Tuning an antibody against an AsnC family protein

The target is an AsnC family protein from Palleronia, possibly a single domain of it. The binder is an antibody Fv. Every structure and binding effect here is inferred by computation, not observed.

Target sequence: MMNCVFIHLRCRPGSTYRVADALALKELHSELYSTSGDWDLLMKVYIPEGQDVGRFINDNFLDIEDIERSLTTLTFKAF

Starting design: VH: EVQLQQSGAELVKPGASVKLSCTASGFDIYYYIIHWVKQRPEQGLEWIGRIRPYRGIIRYDPKFQGKATITADTSSNSAYLQVSSLTSEDTAVYYCARLGSTTLGMHYWGQGTSVTVSS VL: DIQMTQTTSSLSASLGDRVTISCRASQDIGERLNWYQQKPDGTVKLLIYYASTLQSGVPSRFSGSGSGTDYSLTISNLEQEDVATYFCQQLSVSQVTFGGGTKLEIK

Modelled complex:
Amino acid sequence: MMNCVFIHLRCRPGSTYRVADALALKELHSELYSTSGDWDLLMKVYIPEGQDVGRFINDNFLDIEDIERSLTTLTFKAF
Amino acid sequence: EVQLQQSGAELVKPGASVKLSCTASGFDIYYYIIHWVKQRPEQGLEWIGRIRPYRGIIRYDPKFQGKATITADTSSNSAYLQVSSLTSEDTAVYYCARLGSTTLGMHYWGQGTSVTVSS
Amino acid sequence: DIQMTQTTSSLSASLGDRVTISCRASQDIGERLNWYQQKPDGTVKLLIYYASTLQSGVPSRFSGSGSGTDYSLTISNLEQEDVATYFCQQLSVSQVTFGGGTKLEIK
Repeated sequence: MMNCVFIHLRCRPGSTYRVADALALKELHSELYSTSGDWDLLMKVYIPEGQDVGRFINDNFLDIEDIERSLTTLTFKAF
Repeated sequence: EVQLQQSGAELVKPGASVKLSCTASGFDIYYYIIHWVKQRPEQGLEWIGRIRPYRGIIRYDPKFQGKATITADTSSNSAYLQVSSLTSEDTAVYYCARLGSTTLGMHYWGQGTSVTVSS
Repeated sequence: DIQMTQTTSSLSASLGDRVTISCRASQDIGERLNWYQQKPDGTVKLLIYYASTLQSGVPSRFSGSGSGTDYSLTISNLEQEDVATYFCQQLSVSQVTFGGGTKLEIK
């Protein structure tokens, strides 16, 4: 019924918590974390089956100005 | 173009209930949060609560728990605020609002619905 | 609960003036602070969000500043259309709270 995806976000330097606040206020994610390494945030989202995943993500998450890059990881099966 | 159109003015008796509507155009309310705000005459703005239809999340300011009921109907692209057990303190203008897509603030506001409670 | 205080309830100034409206939060709100303009006809407009970010389409004579508990809205070069009541607001997932408002009039 729901497709689980993980979205890595790279934010403009100094903007990570502002981006996290903007994402939190949308209340679309199931989990949201700040992370170390090449990415600043990791977001878990359940997308309704039958939705265009790319369009859903673009329309609902990637309009935030301070997001510089994103990487979406699709999932196939939970163990 | 994003717009929020609210229902017309209401004159109601104490003890009754009123149900106000907020109809969206330019977006699907299923995926967005609608907030409700109260303003008594000559007074400031008070947040009542919000609804997130996609996740089924409804939150209220504690002052409005049991007084206000927020619902949504995605088929009519509308959100609703019901105010029960009306008293003179419920006489106010009621606004619906939505956050902007790229902002952390309420960018889109309805025109407001005036509710007058009188005997 | 977070309280938002605007100690100045009304303020009078001349065209062209620079005015500053203050807002204080009862605790650190992490710059989750917005400013709104309400015209006399009841129309509400977002001016500033996240303490200092100017909303698209808002004149650059409006600016916001502050951090922690103390925030301010500055209007430079005051114009007749700026006659309004100005509200600050803390906005988070857990709570939304408005200040009491500051009514601005032109002398």

Binder residues are marked HC (heavy chain) or LC (light chain) and numbered sequentially along each chain; unmarked residues are the target's.

The starting design sits across a helix and the loop after it. The light chain and CDR-H3 cover Arg18, Asp21, Ala22 and Leu25 on the helix, while CDR-H2 lies against Glu27, Leu28 and His29 in the loop. Salt bridges join LC Arg32 to Asp21 and HC Arg50 to Glu27. This design is the current lead until a mutant improves on it.

1. The first mutant has phenylalanine in place of HC Tyr54, which packs against Leu28 and Pro48 and hydrogen-bonds to the Tyr46 backbone. The change seems inconsequential for predicted binding and is not kept. The ring keeps its packing and adds Met2, while HC Arg52 gains a bond to the Glu27 backbone. The hydroxyl appears dispensable.

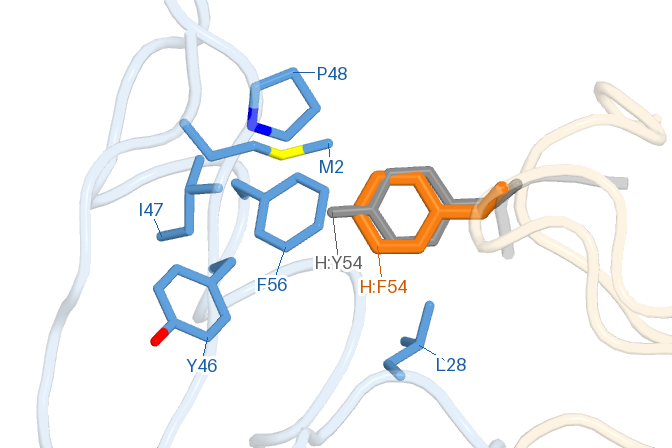
Phenylalanine (orange) in place of HC Tyr54 (gray), with target residues including Leu28, Tyr46 and Pro48 in blue. The close-ups each come from a single predicted structure, whose polar contacts are dashed; only those that persist from model to model count as bonds in the text.

2. Next come lysine in place of HC Arg52, valine in place of HC Thr102 and phenylalanine in place of LC Tyr50. The originals contact, respectively, the Lys26 backbone and Leu28, Asp63, and Arg18 and Asp21. With these changes, the binder is predicted to bind far more loosely, and the lead stands. No reliable pose emerges. Removing the hydroxyl that bonds to Asp21 may matter, but the changes cannot be separated.

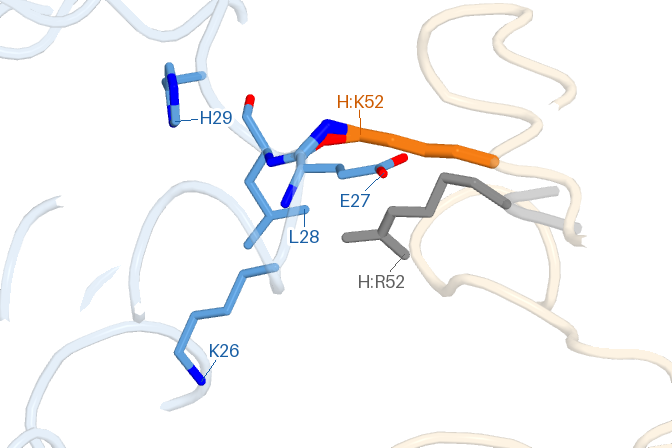
Lysine in place of HC Arg52, near Lys26, Glu27 and Leu28.

3. This mutant puts lysine in place of HC Arg50, valine in place of HC Tyr54 and histidine in place of HC Leu104. The first two hold Glu27 and the Leu28 patch; the leucine covers Asp21, Ala22 and Leu25. The changes leave the binder about as sticky in the model and are dropped. Lysine keeps the salt bridge, valine only grazes Leu28, and histidine bonds to the Arg18 and Ala22 backbone. Gains and losses may cancel.

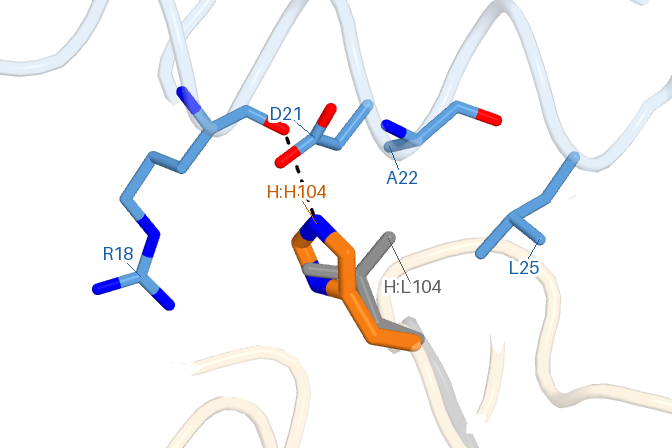
Histidine in place of HC Leu104, beside Arg18, Asp21, Ala22 and Leu25.

4. Here we have serine in place of HC Arg55, tyrosine in place of HC Ser101 and leucine in place of LC Tyr50. The arginine touches Leu28 and the His29 backbone, the serine's backbone bonds to Lys26, and the tyrosine holds Arg18 and Asp21. The result is a far looser predicted binder, so the lead stays. The model cannot place it with confidence, perhaps because loop and helix contacts are disturbed together.

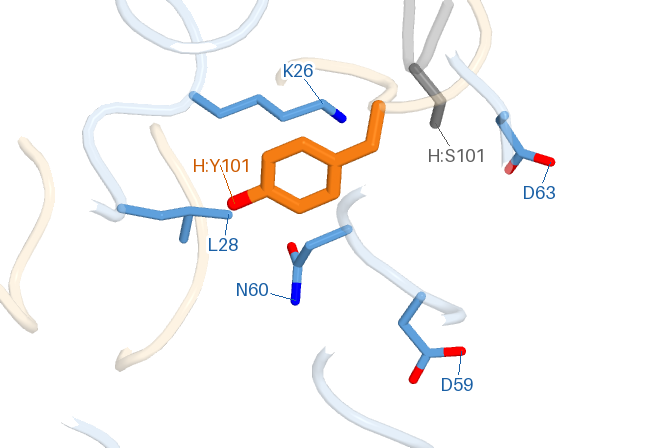
Tyrosine in place of HC Ser101, near Lys26, Asn60 and Asp63.

5. Histidine in place of HC Arg52 accompanies phenylalanine in place of HC Tyr54; both originals rest on Leu28. The pair appears favorable to predicted binding and becomes the current lead. Histidine packs against Glu27 and bonds to the Lys26 and Glu27 backbone, while phenylalanine covers Met2, Leu28 and Pro48. Since phenylalanine alone was neutral, histidine probably makes the difference, alone or in partnership.

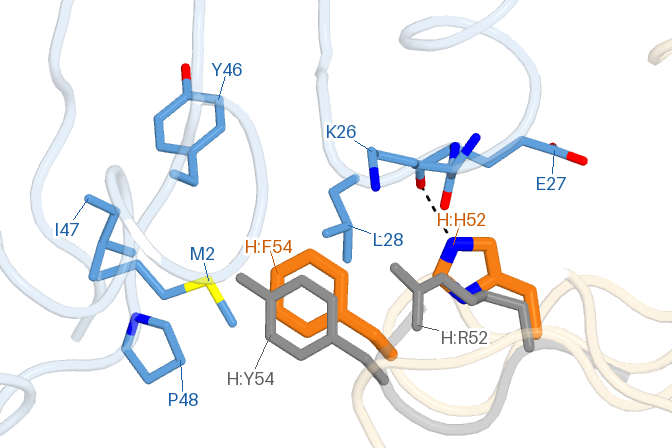
Histidine in place of HC Arg52 and phenylalanine in place of HC Tyr54, around Lys26, Glu27, Leu28 and Pro48.

6. Now tryptophan goes in place of HC Leu99, which packs against Leu25, and glutamate in place of LC Tyr50, the partner of Arg18 and Asp21. Once both are adopted, computed binding is far looser, and neither is kept. There is no dependable pose to inspect. Tryptophan could crowd Leu25, and glutamate could repel Asp21.

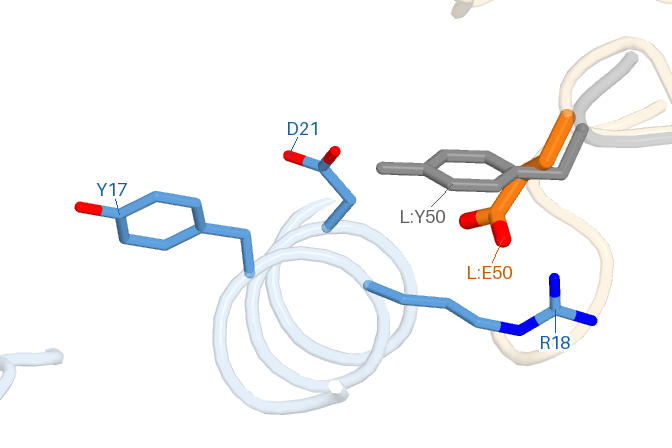
Glutamate in place of LC Tyr50, laid onto the earlier design's pose near Tyr17, Arg18 and Asp21.

7. This mutant has aspartate in place of HC Ser101, which bonds to Lys26, and threonine in place of LC Ser92, which brushes Leu25. They make the binder no more or less sticky in the prediction and are set aside. Both contacts persist, unsurprisingly for the Lys26 bond, which uses the binder's backbone.

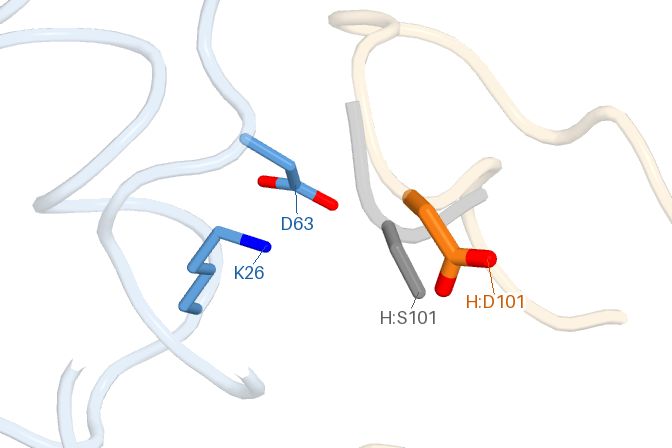
Aspartate in place of HC Ser101, near Lys26 and Asp63.

8. Threonine in place of LC Ser92, beside Leu25, returns with proline in place of HC Ile33 and glycine in place of HC Thr103. The isoleucine packs against Glu27; HC Thr103 has no steady contact. This is a tighter predicted binder and becomes the current lead. All the new residues touch the target only lightly. HC Arg55 gains packing on Glu27 and Leu28, HC Leu104 shifts from Leu25 toward Arg18, and HC Thr102 loosens from Asp63. The loops may settle differently, but no single change can be credited.

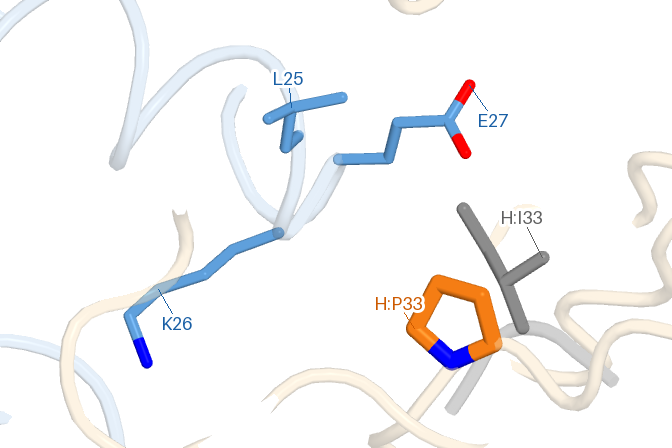
Proline in place of HC Ile33, near Leu25, Lys26 and Glu27.

9. Leucine in place of HC Ile57, which skims Glu27, comes with tyrosine in place of LC Arg32, which pairs with Asp21. Together they seem strongly unfavorable to predicted binding and are discarded. No trustworthy pose results. The likelier cause is the missing positive charge, since tyrosine cannot form the salt bridge.

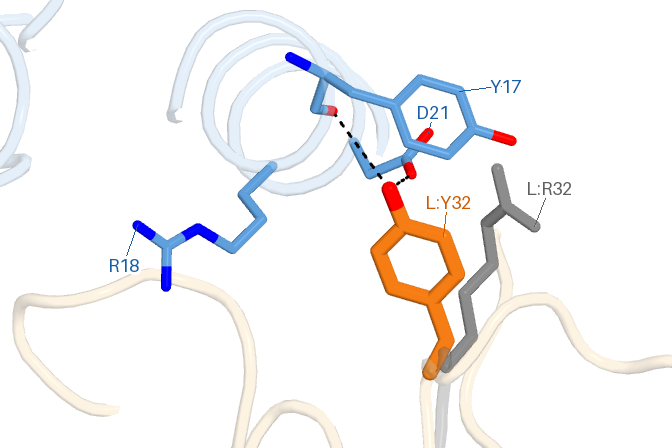
Tyrosine in place of LC Arg32, near Tyr17, Arg18 and Asp21.

10. Asparagine goes in place of HC His52, which packs against Glu27 and bonds to the Lys26 and Glu27 backbone. With it, the binder is expected to bind more tightly, and this becomes the current lead. Asparagine keeps only the Glu27 contacts, while HC Phe54 reaches Phe56 and HC Arg55 moves from Glu27 toward His29. A compact polar side chain may let its neighbors fit more closely.

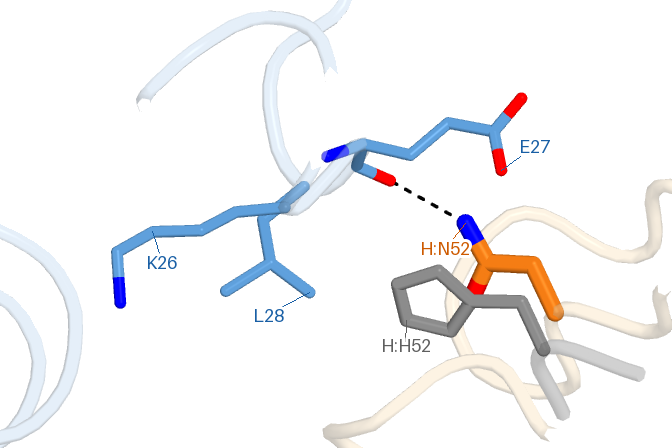
Asparagine in place of HC His52, beside Lys26, Glu27 and Leu28.

11. Next is phenylalanine in place of HC Tyr30, which just reaches Pro48. The change leaves modelled stickiness about the same and is not kept. The ring now packs against Pro48, but this peripheral contact apparently adds little.

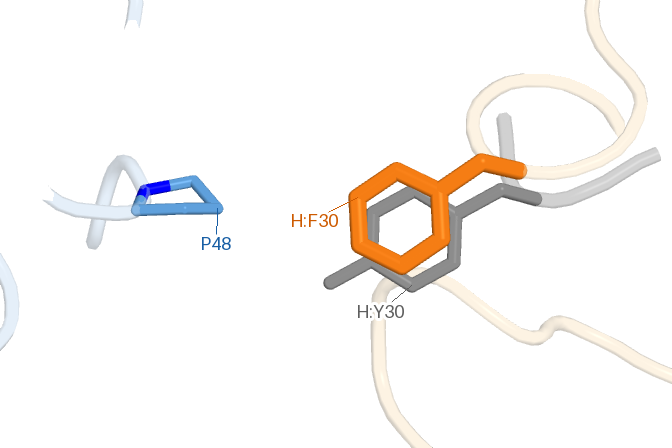
Phenylalanine in place of HC Tyr30, beside Pro48.

12. Under evaluation is tyrosine in place of LC Val93, which packs against Ala24 and Leu25. The resulting binder is predicted to be about as tight as the lead, which stays. Tyrosine keeps Ala24 and trades Leu25 for packing and a hydrogen bond with Glu27, seemingly an even exchange.

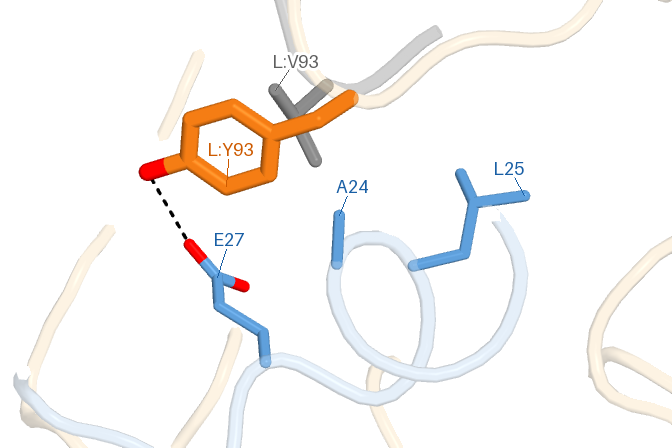
Tyrosine in place of LC Val93, near Ala24, Leu25 and Glu27.

13. This mutant has alanine in place of HC Gly103, lysine in place of LC Arg32 and asparagine in place of LC Tyr50. The glycine grazes Ala22 and Leu25; the others both hold Asp21, with the tyrosine also covering Arg18. The set appears unfavorable to computed binding and is dropped. Alanine packs against Ala22 and Lys26, and lysine keeps the salt bridge but not the packing. Asparagine hardly reaches Arg18, and LC Thr53 loses its bond there. Thinner coverage of the helix is a plausible cause.

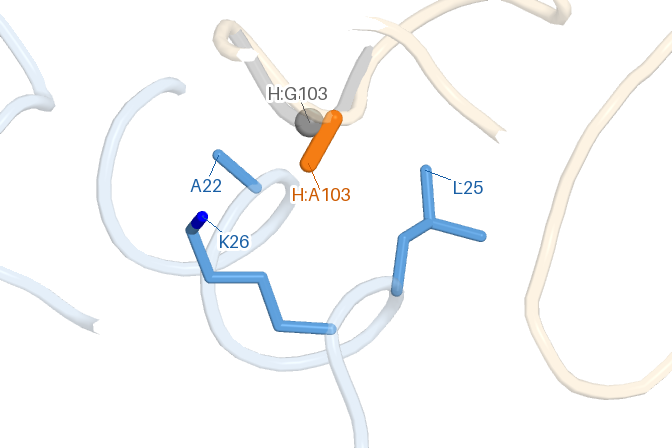
Alanine in place of HC Gly103, near Ala22, Leu25 and Lys26.

14. Aspartate in place of LC Glu31 joins histidine in place of LC Gln55; neither original touches the target steadily. With both adopted, the binder is predicted to bind as before, and the lead stands. The new residues also lack steady contacts, which probably explains this.

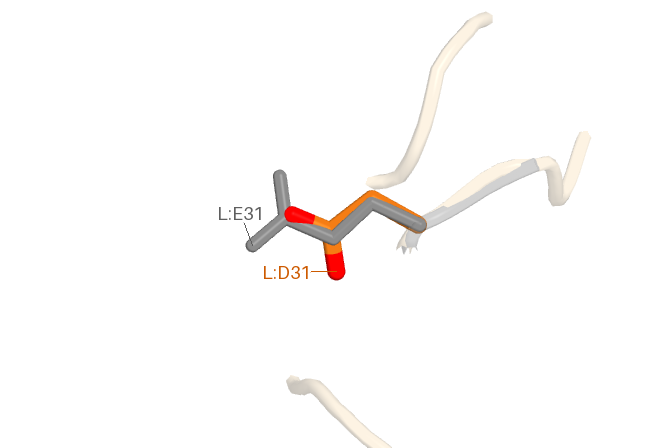
Aspartate in place of LC Glu31, with no target residue close enough to draw.

15. Methionine goes in place of LC Leu91, which packs against Leu25. It renders the binder neither more nor less sticky in the model and is not kept. Methionine makes the same contact, suggesting that either hydrophobic side chain serves.

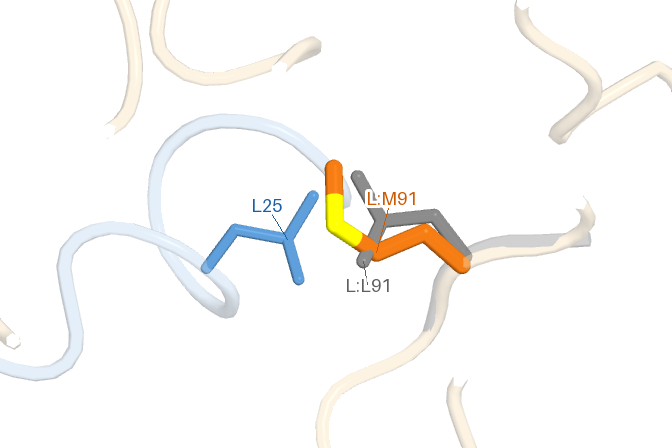
Methionine in place of LC Leu91, beside Leu25.

16. Here we have isoleucine in place of HC Tyr30, asparagine in place of HC Arg55 and leucine in place of HC Thr102. The tyrosine brushes Pro48, the threonine brushes Ala22 and Ile64, and the arginine packs against Leu28 and His29, bonding to the latter's backbone. This is a looser predicted binder and is discarded. Isoleucine and leucine make only glancing contacts, and asparagine merely grazes Glu27. Losing the arginine's reach is the likeliest cause, though it is not isolated.

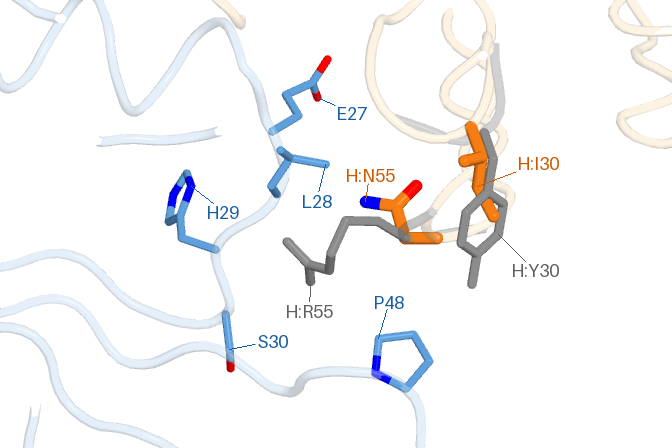
Asparagine in place of HC Arg55 and isoleucine in place of HC Tyr30, near Glu27, Leu28, His29 and Pro48.

The best design is mutant 10, carrying HC Pro33, HC Asn52, HC Phe54, HC Gly103 and LC Thr92. It is predicted to bind far better than the starting design, with a confidently modelled interface.

Final design: VH: EVQLQQSGAELVKPGASVKLSCTASGFDIYYYPIHWVKQRPEQGLEWIGRINPFRGIIRYDPKFQGKATITADTSSNSAYLQVSSLTSEDTAVYYCARLGSTGLGMHYWGQGTSVTVSS VL: DIQMTQTTSSLSASLGDRVTISCRASQDIGERLNWYQQKPDGTVKLLIYYASTLQSGVPSRFSGSGSGTDYSLTISNLEQEDVATYFCQQLTVSQVTFGGGTKLEIK

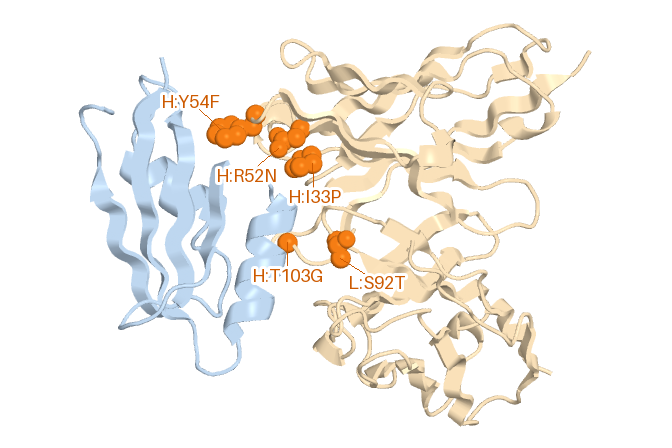
The final complex, with the target pale blue, the binder pale orange and the changed side chains as orange spheres.

On the target's helix, the predictions favor a positive charge at LC 32 for Asp21, tyrosine at LC 50 across Arg18 and Asp21, and LC Thr53 bonding to Arg18. Medium hydrophobic side chains at HC 99, LC 91 and LC 93 cover Leu25, with HC Leu104 alongside.

At the loop, they favor a positive charge at HC 50 and a compact polar residue at HC 52, both facing Glu27, with a long arginine at HC 55 reaching His29. An aromatic ring at HC 54 suits Leu28, Pro48 and Phe56, while HC Tyr31 holds Gln51 and Phe56. HC Pro33 and HC Gly103 are supported only together with LC Thr92.

The predictions argue against replacing LC Tyr50, shortening HC Arg55, removing the charge at LC 32 or adding bulk at HC 99, although each was tested only alongside other changes.